Designing a nanobody against Mini-ribonuclease 3

The target is Mini-ribonuclease 3 from Bacillota, and the binder is a nanobody. Binder residues are numbered sequentially along the chain, not by an antibody scheme.

Target sequence: MKVQQINATTLAYLGDSVYEVYIREHLINSGNYKVDKLHKAATKYVSAKAQSMIITKLRASEFLTDEEEGAYKRGRNRHTNTLPKNTSPMTYKEATGFEALIGYLYMVGQNDRLAEIINKAIEIVG

Starting nanobody sequence: QVQLQESGGGLVQAGGSLRLSCKASGITLRTYLVTWYRQAPGKERELVALIAIFDLILTVDSVKGRFTISRDNVQNTVYLEMNNLKPEDTAVYYCNADSRRLGLDYWGQGTQVTVSS

Backbone model:
Amino acid sequence: MKVQQINATTLAYLGDSVYEVYIREHLINSGNYKVDKLHKAATKYVSAKAQSMIITKLRASEFLTDEEEGAYKRGRNRHTNTLPKNTSPMTYKEATGFEALIGYLYMVGQNDRLAEIINKAIEIVG
Amino acid sequence: QVQLQESGGGLVQAGGSLRLSCKASGITLRTYLVTWYRQAPGKERELVALIAIFDLILTVDSVKGRFTISRDNVQNTVYLEMNNLKPEDTAVYYCNADSRRLGLDYWGQGTQVTVSS
Repeated sequence: MKVQQINATTLAYLGDSVYEVYIREHLINSGNYKVDKLHKAATKYVSAKAQSMIITKLRASEFLTDEEEGAYKRGRNRHTNTLPKNTSPMTYKEATGFEALIGYLYMVGQNDRLAEIINKAIEIVG
Repeated sequence: QVQLQESGGGLVQAGGSLRLSCKASGITLRTYLVTWYRQAPGKERELVALIAIFDLILTVDSVKGRFTISRDNVQNTVYLEMNNLKPEDTAVYYCNADSRRLGLDYWGQGTQVTVSS
């Protein structure tokens, strides 16, 4: 299936998984692979609130290309009738946009850029 | 009702092999991050391997080359193939299916693996 034929919600689901795997790999390489410690440490990177902050800062610093900005916007602007509990609509939309960006970069095979974006995300969270 | 059922554990001699299965009902594992964890007596639960959608796989160094995670979407089942088993692999193995986007997190009851020397 070509990436142009995948809707933004599907890209966000993919991106959620891709991002989670990269973050868990990062944490395991730093020695944080026990379940209780890994879960707690991963949450600060993968939560909707963290993703919203990350993408806001990436856009503010003009870190994204026009192509990447488009992928983010398509994810952010996707209509949904379902929202997670305890997450504002804006935070959820921003997180979905970030995940769609990650899913897009993975699907088009831009693995070096994907790693660069995720490394920047890790730096932003601190 | 969502249920994850682990199976395939048992007693095996060192150097032996087992295949663990995690079969789901009530959800479709294809769209979840599925993780095998293990917990040895007196130890904290630790990640062993995970498989995400599109077959992204992460396996911890202590079992890399010996354990292989895979998914059968038709059977709605995730497997952990364990080869060259060692006494230190003795643990209860748990299957976890997780979607952080949806806030959903499911655990199986666990299956015991015991490796004798």

All structures and binding outcomes here are computed, not measured, and may be wrong.

Problem: The starting design is the first incumbent. Its second binding loop, CDR2, carries Phe54. The mutation F54L swaps an aromatic ring for a smaller, branched aliphatic side chain. Does the variant bind better or worse?

Solution: F54L is predicted to impair binding, so the incumbent keeps Phe54. In both models the residue rests against the target's Leu14, so the nonpolar contact survives the change. A likely reason for the loss is that leucine, smaller and without a ring, covers less of this greasy surface than phenylalanine does.

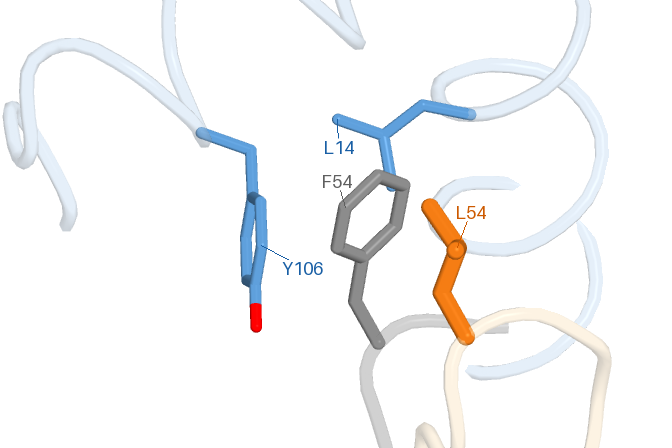
Close-up of F54L with the target's Leu14 and Tyr106; the old side chain is gray, the new one orange and the target's residues blue. The close-ups each come from a single predicted structure, whose polar contacts are dashed; a bond that most other predictions lack is treated as absent in the text.

Problem: Leu33 sits in CDR1. The mutation L33I replaces it with its isomer: the same atoms, but with the branch moved closer to the backbone. Can so small a rearrangement matter?

Solution: It can, and L33I is predicted to improve binding. The variant becomes the incumbent, with Ile33 carried forward. Leu33 lies against the target's Glu20, whereas Ile33 touches both Glu20 and Arg24. Elsewhere, the binder's Leu56 gains contact with the target's Val21, while Glu44 loses Lys34, Ile53 loses Ser17, and the salt bridge from Arg101 to Glu99 disappears. Since size and polarity barely change, the gain probably comes from a side-chain shape that fits better here.

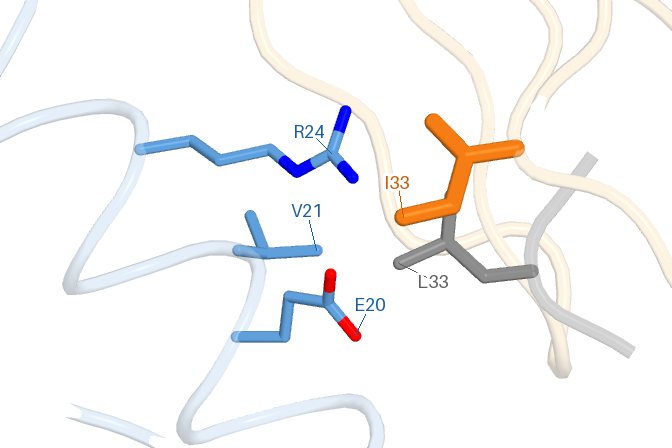
Close-up of L33I with the target's Glu20, Val21 and Arg24.

Problem: Ser99 lies in CDR3, next to Arg100. The mutation S99R puts a long, positively charged side chain where a small polar one was. What does a second neighboring arginine do?

Solution: S99R is predicted to impair binding, and Ser99 stays. The serine has no lasting contact with the target, while Arg99 forms a salt bridge with the target's Asp16. However, the binder shifts in its pose, Arg100 loses its own salt bridge with Asp16 and comes close to the like-charged Arg24, and Phe54 loses Tyr13. Glu44 and Ile53 do pick up Lys34 and Ser17. The new charge pair seems to replace an existing one rather than add to it.

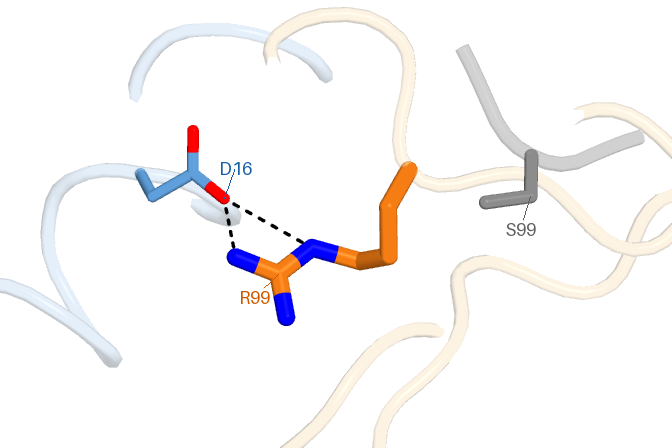
Close-up of S99R with the target's Asp16.

Problem: Arg100 is also in CDR3. The mutation R100Y trades its positive charge for a neutral aromatic ring with a hydroxyl group. How does the variant compare with the incumbent?

Solution: Binding is predicted to be impaired severely by R100Y, so Arg100 remains. In the incumbent it forms salt bridges with the target's Asp16 and Glu20 and also lies against Val46. For Tyr100 the model offers no dependable placement, so its new contacts cannot be read. The most likely cause is the lost positive charge, which tyrosine cannot supply to two acidic partners.

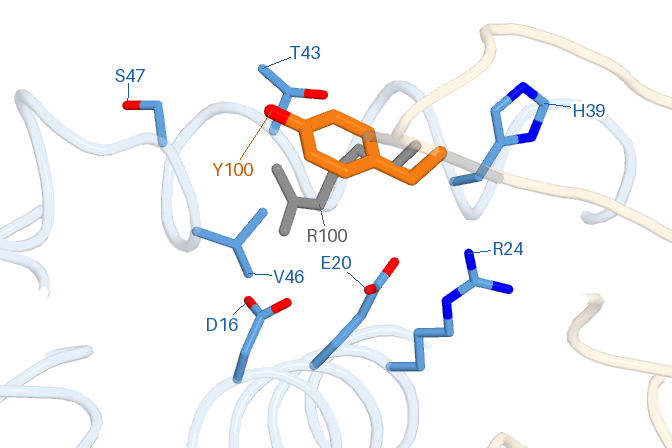
Close-up of R100Y with the target's Asp16, Glu20, Arg24, His39, Thr43, Val46 and Ser47.

Problem: Leu58 stands at the end of CDR2. The mutation L58D replaces a nonpolar side chain with a shorter, negatively charged one. Is charge welcome here?

Solution: L58D is predicted to impair binding by a large margin, and Leu58 is kept. Leu58 touches the target's Glu25, presumably through the nonpolar part of that residue. The variant's interface is not modelled reliably. An aspartate here would bring a negative charge toward an acidic residue, which plausibly works against binding.

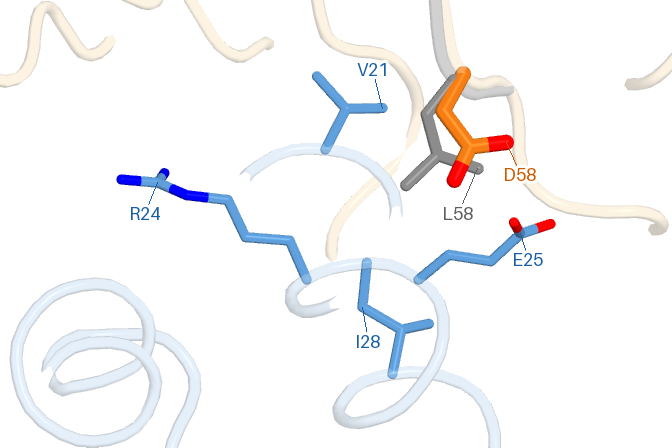
Close-up of L58D, laid onto the earlier design's pose, with the target's Val21, Arg24, Glu25 and Ile28.

Problem: Leu56 is in the middle of CDR2. The mutation L56P exchanges a flexible nonpolar side chain for a compact ring that ties back to the backbone. Does the loop tolerate it?

Solution: Not according to the model: L56P is predicted to impair binding greatly, and the incumbent is unchanged. Leu56 is a busy contact, touching the target's Ser17, Val18, Val21 and Tyr106. Pro56 has no trustworthy placement. Proline is nonpolar too, so its smaller reach or its stiffening of the loop is the likelier problem.

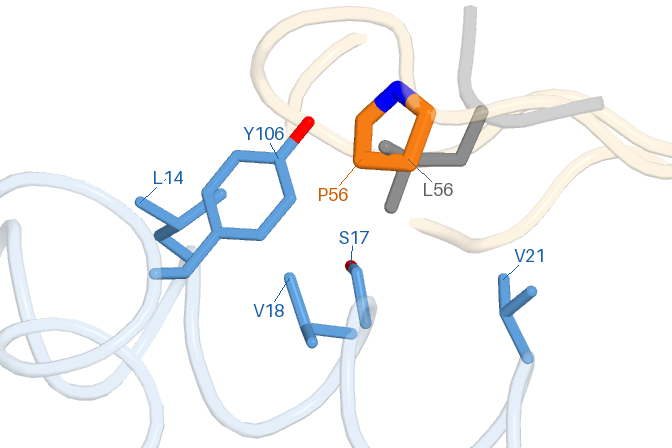
Close-up of L56P with the target's Leu14, Ser17, Val18, Val21 and Tyr106.

Problem: Return to position 33 in CDR1, now isoleucine. The mutation I33A trims the side chain to a single methyl group. How much does the bulk matter?

Solution: A great deal, it appears, as I33A is predicted to impair binding strongly. Ile33 stays. It rests on the target's Glu20 and Arg24, whereas Ala33 only grazes Arg24. Leu50 and Leu58 move onto Arg24, and Ile53 reaches Ser17, yet these gains do not make up for the change. The simplest reading is that alanine is too small to fill the space.

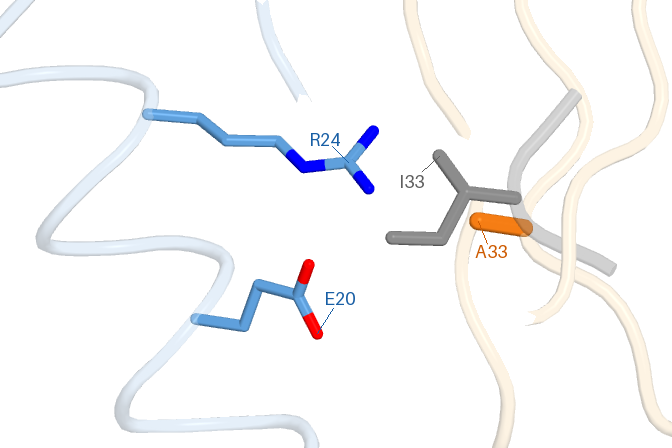
Close-up of I33A with the target's Glu20 and Arg24.

Problem: Leu50 opens CDR2. The mutation L50W installs the largest natural side chain, a flat aromatic double ring. Does more surface mean more binding?

Solution: L50W is predicted to impair binding by a wide margin, leaving Leu50 in place. In the incumbent this leucine makes only slight contact with the target's Val21 and Arg24. The model cannot place Trp50 with confidence. Tryptophan is probably too bulky for this spot.

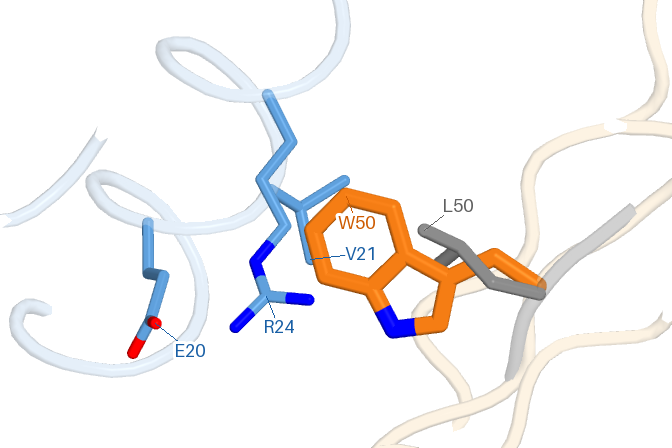
Close-up of L50W, laid onto the earlier design's pose, with the target's Glu20, Val21 and Arg24.

Problem: The next variant, I33V/A52P, changes two loops at once. In CDR1, valine is one carbon shorter than isoleucine; in CDR2, proline is larger and more rigid than alanine. What is their joint effect?

Solution: Together, I33V/A52P is predicted to impair binding heavily, and neither mutation is carried forward. Ile33 lies against the target's Glu20 and Arg24, while Ala52 makes only slight contact with Ser17 and Val21. Neither new residue has a reliable modelled position. A shorter side chain at 33 and a stiffer loop at 52 could each contribute, but this test cannot separate them.

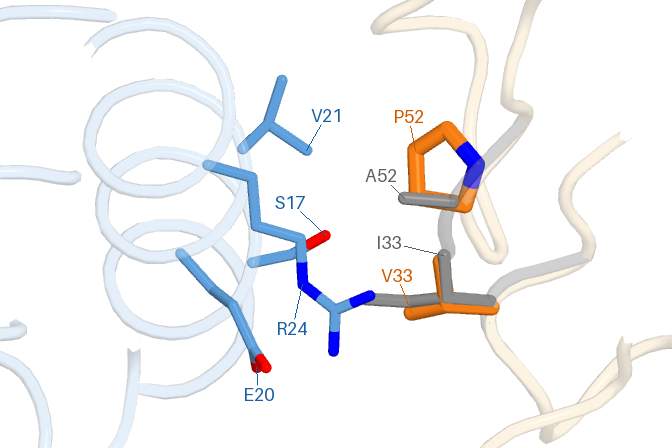
Close-up of I33V/A52P, laid onto the earlier design's pose, with the target's Ser17, Glu20, Val21 and Arg24.

Problem: Leu58 in CDR2 is tested again. The mutation L58F keeps the position nonpolar but makes it aromatic and larger. Is this a better match?

Solution: L58F is predicted to impair binding, though less drastically than L58D, and Leu58 stays. Both side chains touch the target's Glu25, and Phe58 adds a contact with Ile28. The listed contacts therefore do not explain the loss. Gaining a neighbor is no guarantee of tighter predicted binding.

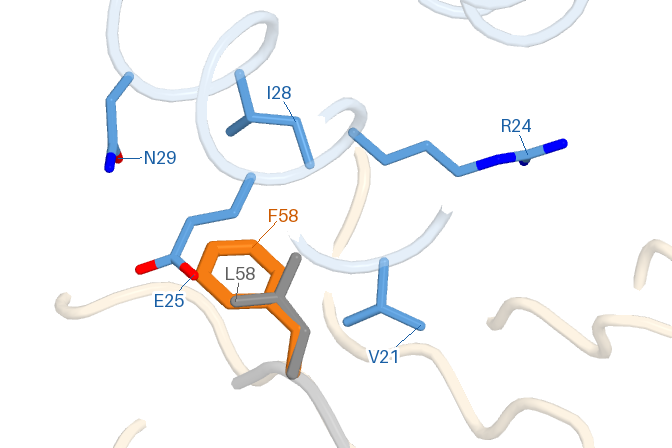
Close-up of L58F with the target's Val21, Arg24, Glu25, Ile28 and Asn29.

Problem: Arg100 in CDR3 is now cut back completely. The mutation R100G removes the whole side chain. What remains without it?

Solution: Very little, by this prediction: R100G is expected to impair binding severely, and Arg100 is retained. The incumbent's salt bridges with the target's Asp16 and Glu20, and its contact with Val46, all depend on this side chain. The variant has no clear modelled pose. As with tyrosine, the shared and likely cause is the missing positive charge.

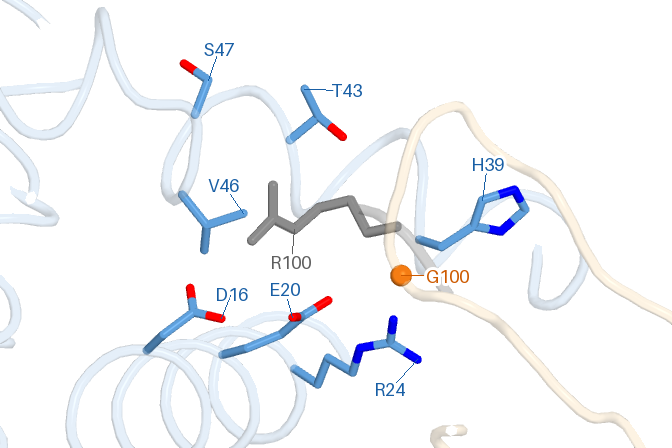
Close-up of R100G, laid onto the earlier design's pose, with the target's Asp16, Glu20, Arg24, His39, Thr43, Val46 and Ser47.

Problem: Asp105 lies near the end of CDR3. The mutation D105T replaces its negative charge with a neutral, polar side chain of similar size. Does the charge count?

Solution: D105T is predicted to impair binding, so Asp105 stays. It touches the target's His39, and Thr105 keeps no stable contact. Glu44 gains contact and a salt bridge with Lys34, and Ile53 reaches Ser17, but Ile33 loses Arg24. Loss of the negative charge is a plausible reason for the decline.

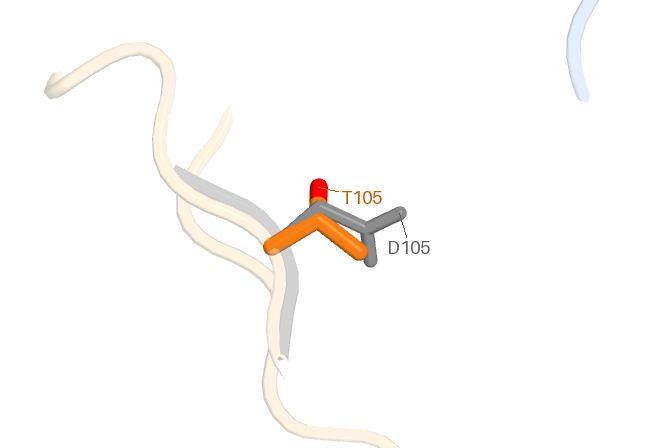
Close-up of D105T, with the old binder laid onto the new pose and no target residue close enough to be drawn.

Problem: The variant I33V/D105N shortens the CDR1 side chain by one carbon and, in CDR3, turns the acid into its neutral amide. How do these fare together?

Solution: I33V/D105N is predicted to impair binding by a large amount, and the incumbent holds both original residues. Ile33 covers the target's Glu20 and Arg24, but Val33 makes only a marginal contact with Arg24. Asp105 touches His39, and Asn105 has no lasting contact. Reduced bulk and lost charge may both hurt, in shares that remain unknown.

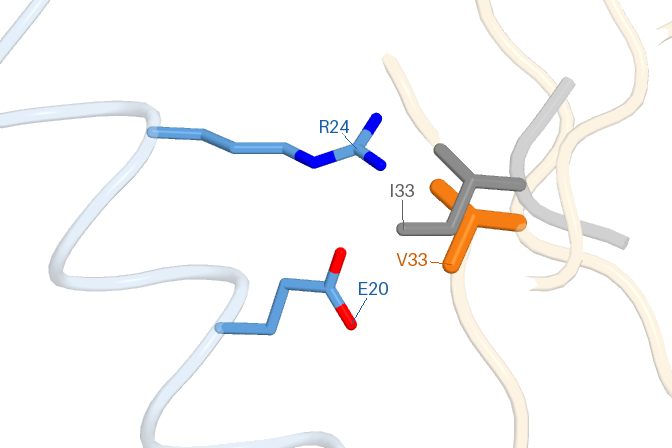
Close-up of I33V with the target's Glu20 and Arg24.

Problem: At the same CDR3 position, the mutation D105E keeps the negative charge and lengthens the side chain by one carbon. Is that extra length useful?

Solution: D105E is predicted to improve binding, and the variant becomes the incumbent, now with Ile33 and Glu105. Surprisingly, Glu105 loses the contact with the target's His39 and has no steady partner of its own. Elsewhere, Arg101 gains a salt bridge with Asp16, and the binder's Asp98 is no longer close to the like-charged Glu20. Keeping the negative charge fits the result, but any benefit of the added length seems indirect.

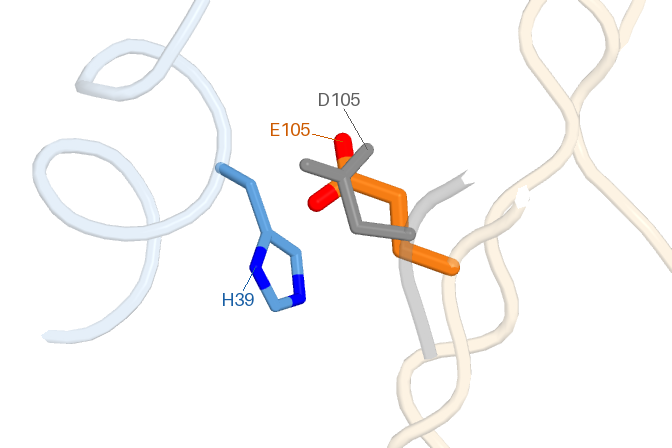
Close-up of D105E with the target's His39.

Problem: The variant T31L/I53P alters two loops. In CDR1 a small polar residue becomes nonpolar and larger; in CDR2 a flexible aliphatic residue becomes a rigid proline. What happens?

Solution: T31L/I53P is predicted to improve binding, and both mutations are carried forward. Residue 31 has no steady contact with the target before or after. Ile53 touches Tyr13 and makes a hydrogen bond from its backbone to Ser17; Pro53 gives up the Tyr13 contact but keeps the hydrogen bond. The contacts do not account for the gain, though a stiffer loop might help. Credit cannot be divided between the two.

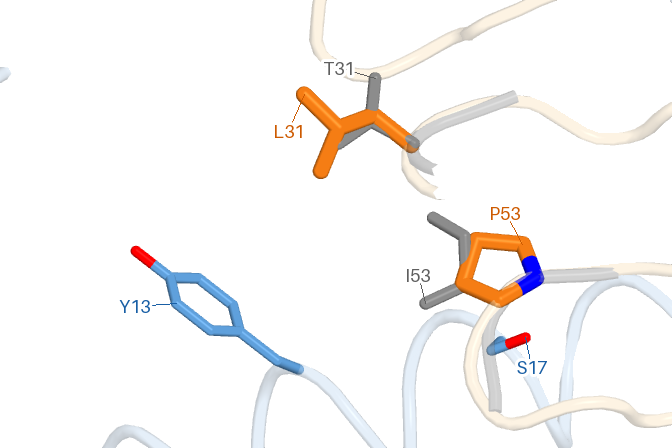
Close-up of T31L/I53P with the target's Tyr13 and Ser17.

Problem: The variant L58N/R101Y makes a CDR2 leucine polar and swaps a CDR3 arginine for a neutral aromatic residue. Can the interface absorb both?

Solution: L58N/R101Y is predicted to impair binding severely, and Leu58 and Arg101 remain. Leu58 touches the target's Glu25; Arg101 lies against Tyr13 and forms a salt bridge with Asp16. Neither replacement is placed reliably. Losing a nonpolar side chain and a positive charge could both matter, but the pair does not show which matters more.

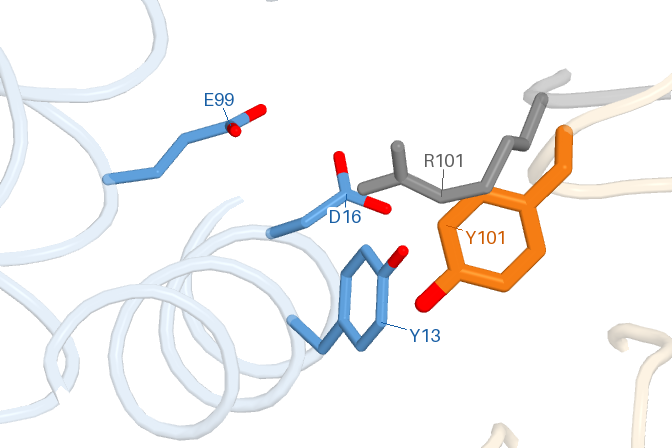
Close-up of R101Y, laid onto the earlier design's pose, with the target's Tyr13, Asp16 and Glu99.

Problem: Asp98 begins the charged stretch of CDR3. The mutation D98R reverses its charge from negative to positive. Does the target accept the reversal?

Solution: D98R is predicted to impair binding by a large margin, so Asp98 stays. Asp98 forms a salt bridge with the target's Arg24, while Arg98 places a like charge beside it. Arg100 gains a salt bridge with Asp16 and a hydrogen bond from its side chain to the backbone of Val46, but Ile33 loses Arg24 and Pro53 loses its hydrogen bond to Ser17. Repulsion in place of attraction at Arg24 is the likely cause.

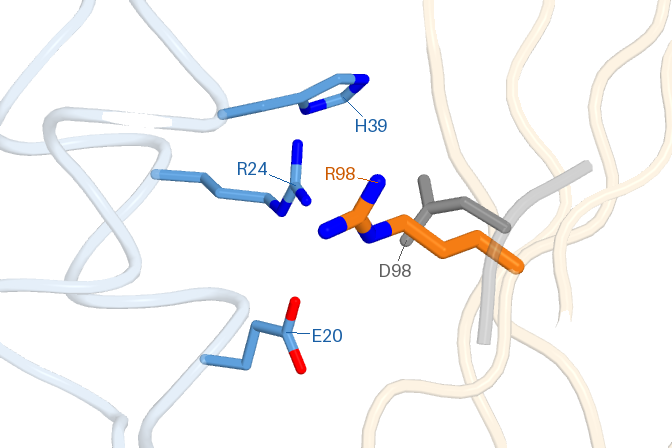
Close-up of D98R with the target's Glu20, Arg24 and His39.

The best design overall is therefore the incumbent carrying T31L/L33I/I53P/D105E, predicted to bind far better than the start.

Final nanobody sequence: QVQLQESGGGLVQAGGSLRLSCKASGITLRLYIVTWYRQAPGKERELVALIAPFDLILTVDSVKGRFTISRDNVQNTVYLEMNNLKPEDTAVYYCNADSRRLGLEYWGQGTQVTVSS

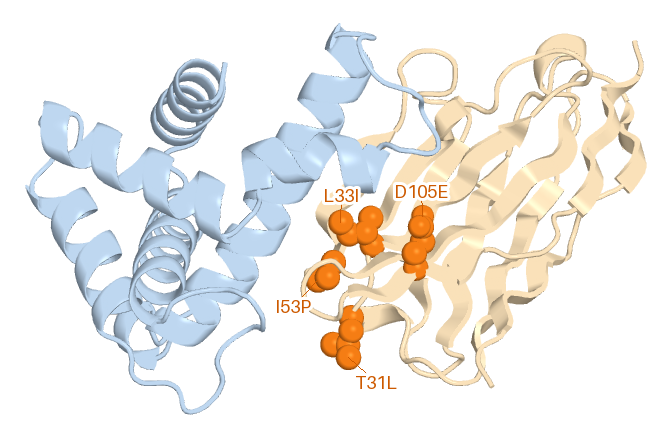
The whole final complex, with the target pale blue, the binder pale orange and the side chains that differ from the start shown as orange spheres.

What does this target want from a binder? The predictions favor a nonpolar patch flanked by well-placed charges. At binder position 33, isoleucine beats leucine, and alanine is much too small; valine appears only in losing pairs, so its own effect is unsettled. Position 54 favors phenylalanine over leucine, against the target's Tyr13 and Leu14. Position 56 favors leucine over proline, near Ser17, Val18 and Tyr106. Position 58 favors leucine over phenylalanine and especially over aspartate, while position 50 has no use for tryptophan's bulk.

In CDR3, the predictions favor a positive charge at 100, facing the target's acidic Glu20, and a negative one at 98, facing Arg24. Arginine at 101 pairs with Asp16 and looks worth keeping, though it is tested only alongside another mutation. Position 105 favors an acid, glutamate above aspartate, even without a steady contact of its own. An extra arginine at 99 is best avoided, despite the salt bridge it forms.

Proline depends on its place: it is poor at 56, suspect at 52, and acceptable at 53 when paired with leucine at 31. The broader lesson is to match size and charge to each spot, and not to assume that a new contact means a better predicted binder.